Engineer: The target is a DUF6197 family protein from Actinomadura rupiterrae, with this sequence: MKTSTILDRAADHLSKYGWIKGFLYSPGMSEPLDRRPCCLIGALNCAETGTPKRFGSDAPLEALARHLDLDGDDAVDSRLLNWNDSDARTEEDVLAALRETAATEREAGR

The starting design is a 77-residue minibinder: SNLAGKINKMIKSLKNEEFGQNPEFFPVGYDIVEDLYEKGADKEKVRKALEILAEKAKEHGQQEVYEKSLELLKKVQ

The two are predicted to dock like this:
Amino acid sequence: MKTSTILDRAADHLSKYGWIKGFLYSPGMSEPLDRRPCCLIGALNCAETGTPKRFGSDAPLEALARHLDLDGDDAVDSRLLNWNDSDARTEEDVLAALRETAATEREAGR
Amino acid sequence: SNLAGKINKMIKSLKNEEFGQNPEFFPVGYDIVEDLYEKGADKEKVRKALEILAEKAKEHGQQEVYEKSLELLKKVQ
Repeated sequence: MKTSTILDRAADHLSKYGWIKGFLYSPGMSEPLDRRPCCLIGALNCAETGTPKRFGSDAPLEALARHLDLDGDDAVDSRLLNWNDSDARTEEDVLAALRETAATEREAGR
Repeated sequence: SNLAGKINKMIKSLKNEEFGQNPEFFPVGYDIVEDLYEKGADKEKVRKALEILAEKAKEHGQQEVYEKSLELLKKVQ
């Protein structure tokens, strides 16, 4: 699956089930994990692997970090999670990042 | 590696009071931690996640997950 397709499907997933800060998948609900509000990483897992049980590849994470200009010494998933969980962060920000990164990757043939 | 944030978030989820309110999620929680272990997440953090999972599984009568978590703990040691 192309990175651009994964990113667009992650945005579709968040639009459908909701976005949260602080957790991969919203705690304390009765729904299966892949039908709950989730963060950026949870959405990417579901989009790439079709299951909340496994983590996907690094390529979508690296593409997002490049698009968002998230530099630092921390691992890329930590930098993205810190961005996702920032006090100022909104669902609209996250959806825009996913869609815009998908467009960039698609133009690059990825 | 790209696992540090993921394992840290998983530990946070396992510590959350609401984890385990639906027992169906104990096998899923185990599978997530096992995936992180297989992908090479930090062994100390994997052990911590499994210890919390085993404790919570025992508290909630999740015998199979309790036993699987203890079994994997032996391998991580």

What site does it cover?

Analyst: The binder's first helix lies against target F23, L24, L81 and the acidic D77 and D85. Its second helix meets target loops bearing L33, K53, R54 and F55. All structures here are predictions, and each binding change reflects how a model scores the interface, with nothing measured.

Engineer: What does K6D/E18A/L36N do?

Analyst: Computed binding goes down sharply, and the binder cannot be placed reliably. Originally, binder K6 rests against target I41, F55 and D77, L36 against F55, and E18 against G28. An acid near D77 or a polar amide beside F55 could be costly, but the edits aren't separated.

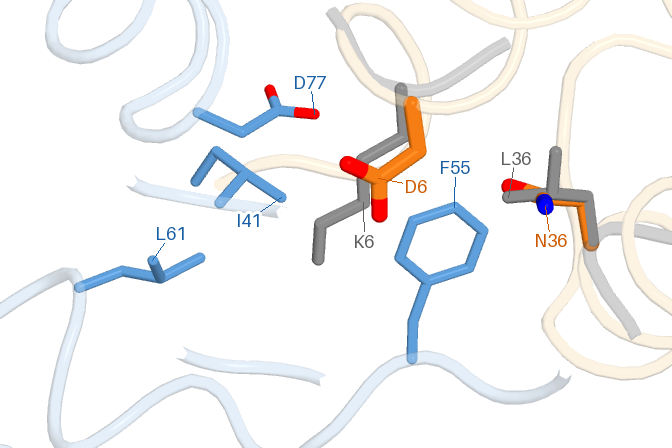
K6D and L36N are laid onto the earlier pose near target I41, F55 and D77, with old side chains gray, new ones orange and target residues blue. Dashes in these pictures mark polar contacts in a single prediction; the text goes by what most predictions agree on, which may be fewer bonds.

Engineer: And K9Y/F25D?

Analyst: It is predicted to improve binding. In the first helix, K9 forms a salt bridge with target D85. Tyrosine instead hydrogen-bonds to D85 and the G22 backbone, keeps the packing against L24 and L81, and adds F23 and C39. A ring with a polar tip plausibly suits this mixed surface. In the second helix, D25 gives up phenylalanine's broad loop contact and only grazes target R36. Neither edit can be credited alone; both enter the template, the best design so far.

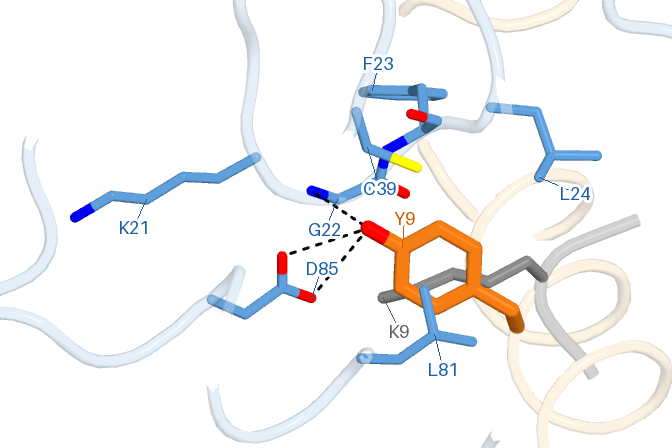
K9Y is shown among target G22, F23, L24, L81 and D85.

Engineer: How does N2I/G5D/M10I fare on that template?

Analyst: It is far inferior by the score, with no dependable pose. In the template, binder N2 lies on target V76, M10 brushes L24, and the G5 backbone hydrogen-bonds to D77 and S78. Aspartate may crowd that close approach and repel D77.

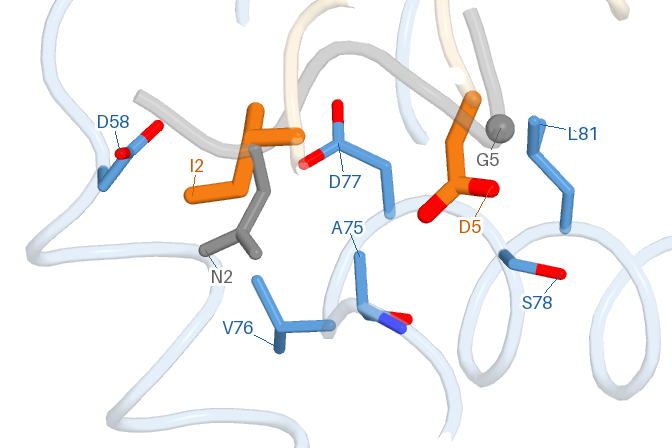
N2I and G5D appear beside target V76, D77 and S78.

Engineer: What about S13R/E18Q?

Analyst: The pair is predicted to impair binding severely, leaving the placement uncertain. Binder S13 only skims target F23, while E18, in a loop, leans on P27. Arginine might be too bulky, though such modest contacts don't explain so large a loss.

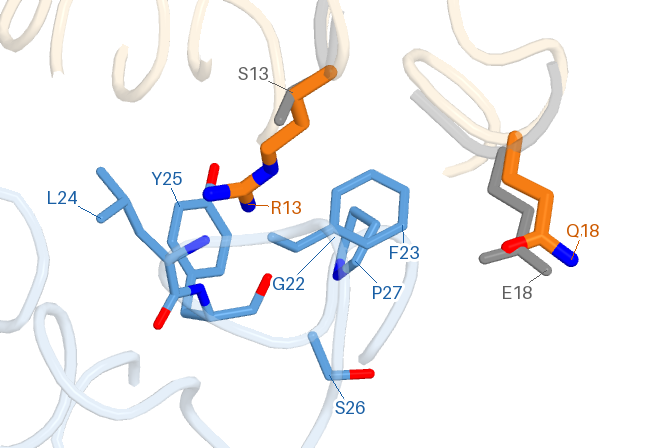
S13R and E18Q are overlaid on the earlier pose by target F23 and P27.

Engineer: What happens with Y9H/N22F/L36S?

Analyst: Computed binding drops steeply, and no trustworthy pose emerges. Histidine may not span target G22 and D85 as tyrosine does, and serine offers target F55 little of leucine's nonpolar surface. Binder N22 has only faint loop contacts, so its part is unclear.

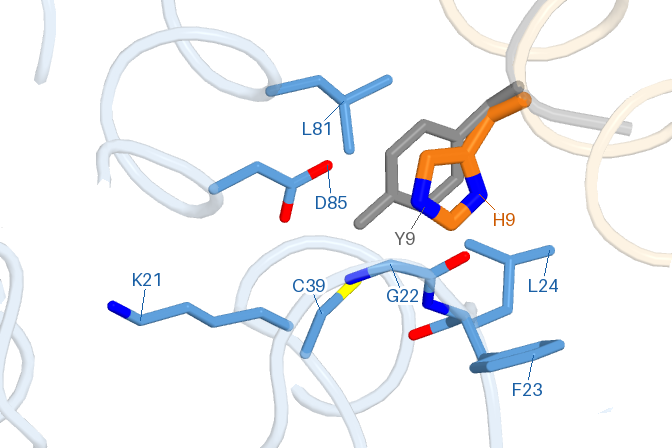
Y9H is shown with target G22, L24, L81 and D85.

Engineer: And Y9F/L36V?

Analyst: This variant is much inferior by the score and has no settled pose. Both edits look conservative, yet phenylalanine lacks tyrosine's hydrogen-bonding hydroxyl, and the shorter valine may fall short of target F55. Either could matter.

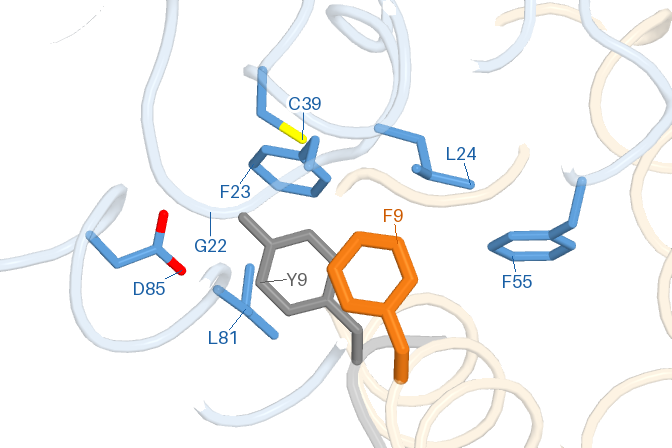
Y9F appears among target G22, F23, L81 and D85.

Engineer: What does S1A/G5L give?

Analyst: A large fall in computed binding. A1 only grazes target D58. L5 packs against target S78 and L81, but glycine's backbone hydrogen bonds disappear, as do those from binder K6 to D77 and Y9 to G22. The added side chain probably wedges the first helix out of position.

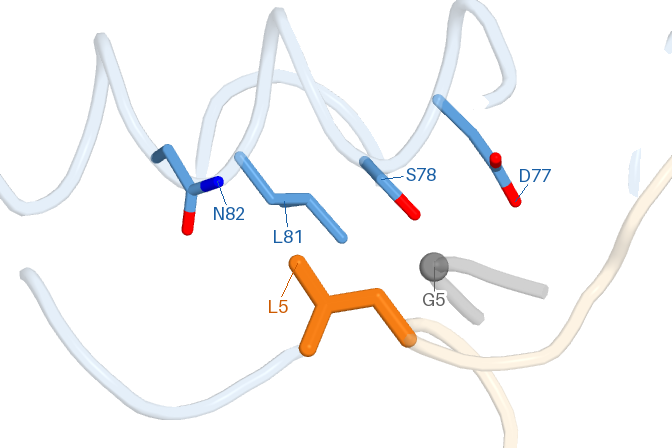
G5L is shown beside target D77, S78 and L81.

Engineer: How about L3H/D25L?

Analyst: It is predicted to impair binding. Binder position 3 stays peripheral, while L25 trades a faint contact with target R36 for packing on L33. Binder S1 also gains a hydrogen bond to target D58, and M10 settles on L24. Losing an acid near R36 might offset these gains, but the contacts give no clear explanation.

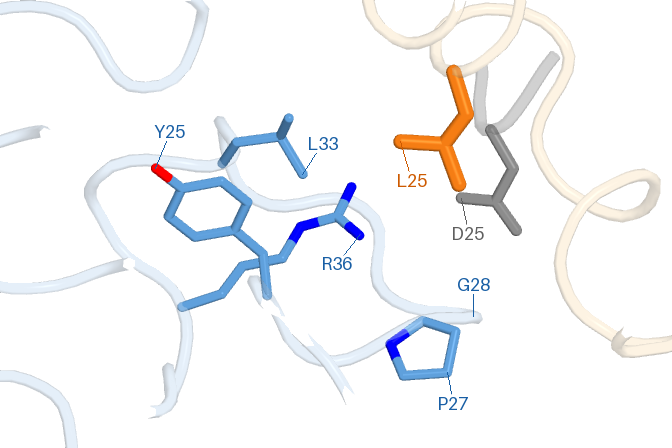
D25L appears near target L33 and R36.

Engineer: What is the result of Y9F/I32W?

Analyst: Computed binding goes far down. In the second helix, W32 retains isoleucine's contacts with target K53 and F55, adds L24 and Y25, and hydrogen-bonds to the P52 backbone. Salt bridges also form elsewhere. However, F9 loses the bonds to target G22 and D85, and binder G5 loses its bond to S78. Both variants containing Y9F fall heavily, suggesting that the hydroxyl matters, though neither isolates it.

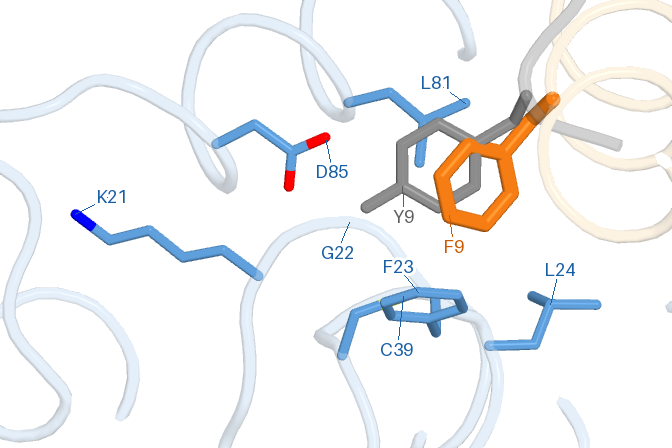
Y9F is shown with target G22, L24, L81 and D85.

Engineer: And K6R/I32Y?

Analyst: Computed binding is essentially unchanged, so the template stays. R6 adds salt bridges to target D58 and D77, and Y32 packs more widely and hydrogen-bonds to target Y25 and N45. Meanwhile, target K53 loses its packing with binder V28 and its salt bridge with D31. The gains and losses may cancel.

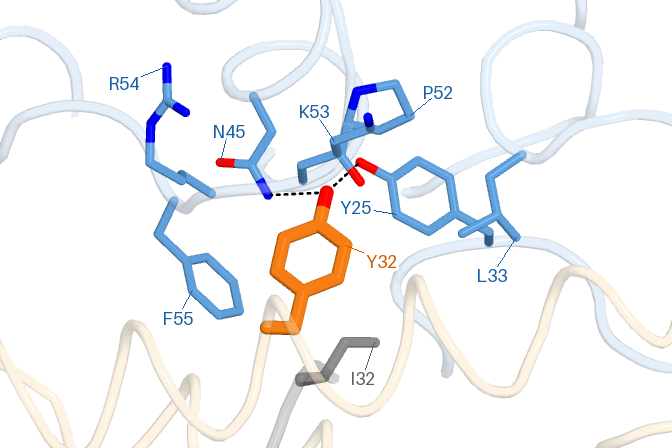
I32Y appears among target Y25, N45, K53 and F55.

Engineer: Where does L3N/K39E land?

Analyst: It is inferior by the score. N3 skims target D77 just as leucine does, and E39, late in the second helix, loses a faint touch on target F55. These small contact changes don't account for the decline.

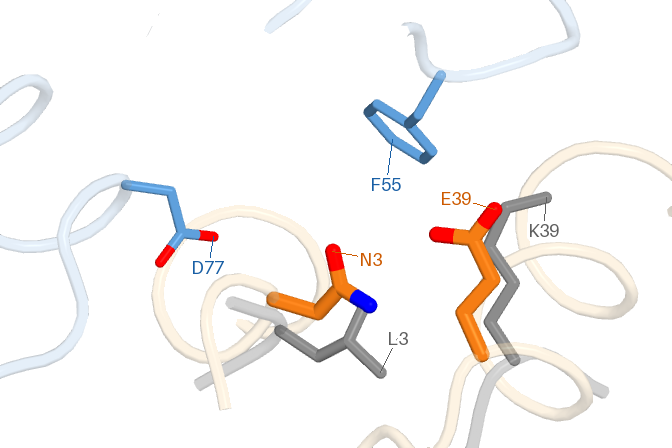
L3N and K39E are shown with target F55 and D77.

Engineer: What about V28I/D35F?

Analyst: These second-helix edits are predicted to impair binding. I28 keeps valine's contact with target L33 but loses K53, while F35 covers target R54 and F55, where aspartate hardly makes contact. Removing an acid beside this basic loop may cost more than the ring supplies.

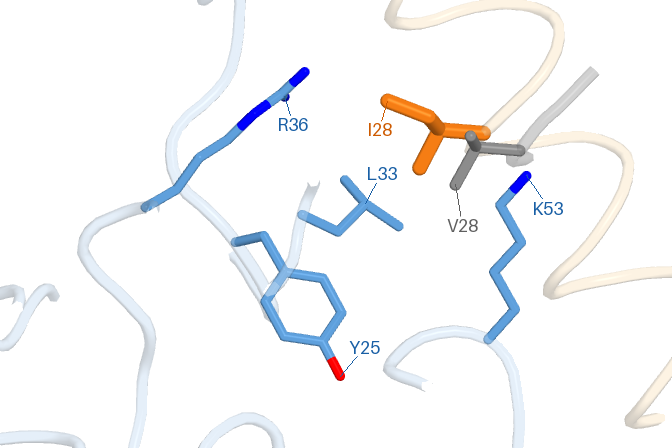
V28I appears beside target L33 and K53.

Engineer: And S13K/D35V?

Analyst: Computed binding falls greatly, with no reliable placement. Binder S13 and D35 only brush target F23 and F55, respectively. A long cation at 13 again accompanies a large loss, hinting at limited room, though removing the acid at 35 may contribute.

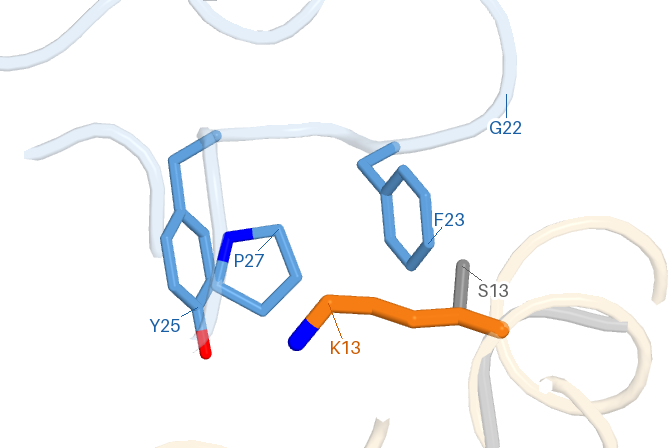
S13K is laid onto the earlier pose near target F23 and P27.

Engineer: What does Y9K/M10Q do?

Analyst: It is far inferior by the score, and its pose is uncertain. Lysine removes the ring lying against target F23, L24 and L81, while glutamine makes the neighbouring position, near L24, more polar. The starting design does dock with K9, so that reversal may not be the whole story.

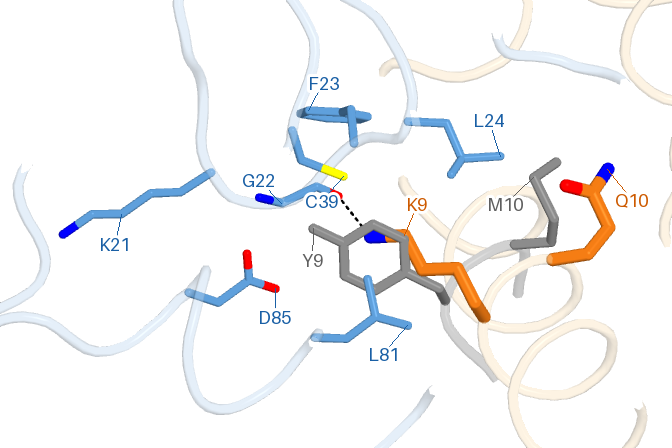
Y9K and M10Q are shown with target F23, L24, L81 and D85.

Engineer: How does N2I/N22V/I32L fare?

Analyst: Computed binding goes up, and all three edits join the template. L32 keeps target K53 and F55 and adds R54, perhaps because leucine's branching fits this loop better. The loop residues I2 and V22 make only glancing contacts. Binder M10 now packs against target F55 and D25 against L33, although some first-helix packing and the D31 salt bridge are lost, and binder K39 nears the like-charged R54. No single edit is isolated.

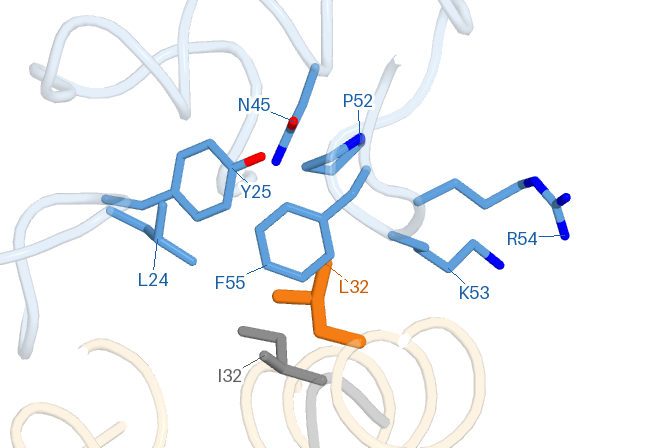
I32L appears beside target K53, R54 and F55.

Engineer: What about S1V/A4G/D31E?

Analyst: It is inferior to the new template by the score. V1 loses a faint contact with target A75, G4 still skims D77 and S78, and E31 rests on K53 as aspartate does. The contacts explain little; glycine may loosen the start of the first helix.

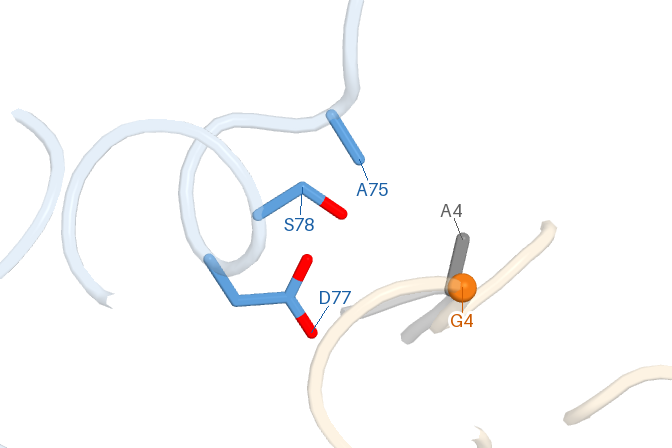
A4G is shown near target A75, D77 and S78.

Engineer: And K6A/Q21K/K39R?

Analyst: It is predicted to impair binding. A6 retains its backbone bond to target D77 and its contact with F55, but loses lysine's packing on D77. Binder K21 no longer grazes target G28, while R39 gains hydrogen bonds to the target backbone at F55 and G56. Binder L3 and A4 gain contacts, but M10 and D25 lose their packing. Removing a long cation beside D77 may outweigh the gains.

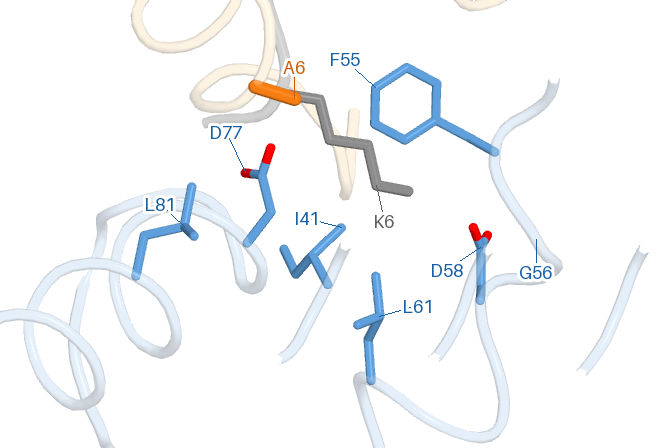
K6A appears among target F55, D58 and D77.

Engineer: Which design is best overall?

Analyst: The one carrying N2I/K9Y/N22V/F25D/I32L, which is far superior to the start by the score and has a confidently predicted interface: SILAGKINYMIKSLKNEEFGQVPEDFPVGYDLVEDLYEKGADKEKVRKALEILAEKAKEHGQQEVYEKSLELLKKVQ

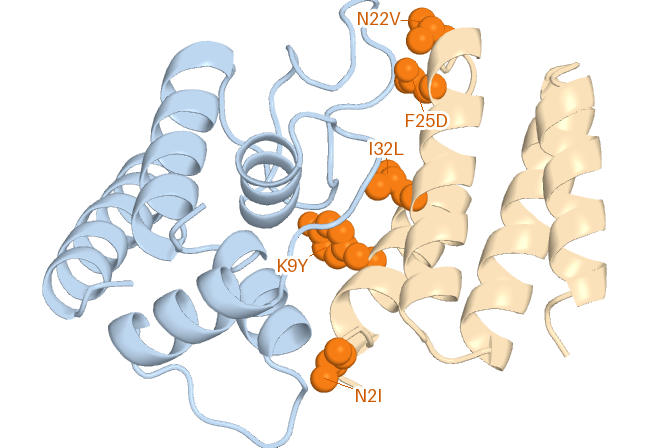
The final complex shows the target in pale blue and the binder in pale orange, with side chains that differ from the start as orange spheres.

Engineer: So what does this target want from a binder?

Analyst: The edits come in groups, so these preferences are inferred. On the binder's first helix, the predictions favor glycine at 5, letting the backbone reach target D77 and S78, and a long positive side chain at 6, beside F55 and D77. They favor tyrosine at 9, packing against target F23, L24 and L81 while hydrogen-bonding to D85 and the loop backbone.

Around target F55, they favor nonpolar side chains: binder M10, L32 and L36. Binder V28 covers target L33 and K53, and aspartates at 25, 31 and 35 face target R36, K53 and R54.

The predictions argue against bulk or acid at binder position 5, losing the hydroxyl at 9, long cations at 13, nonpolar replacements at 35, and shorter or polar residues at 36. Extra contacts alone are a poor guide, especially when they come at the expense of the first helix's hydrogen bonds.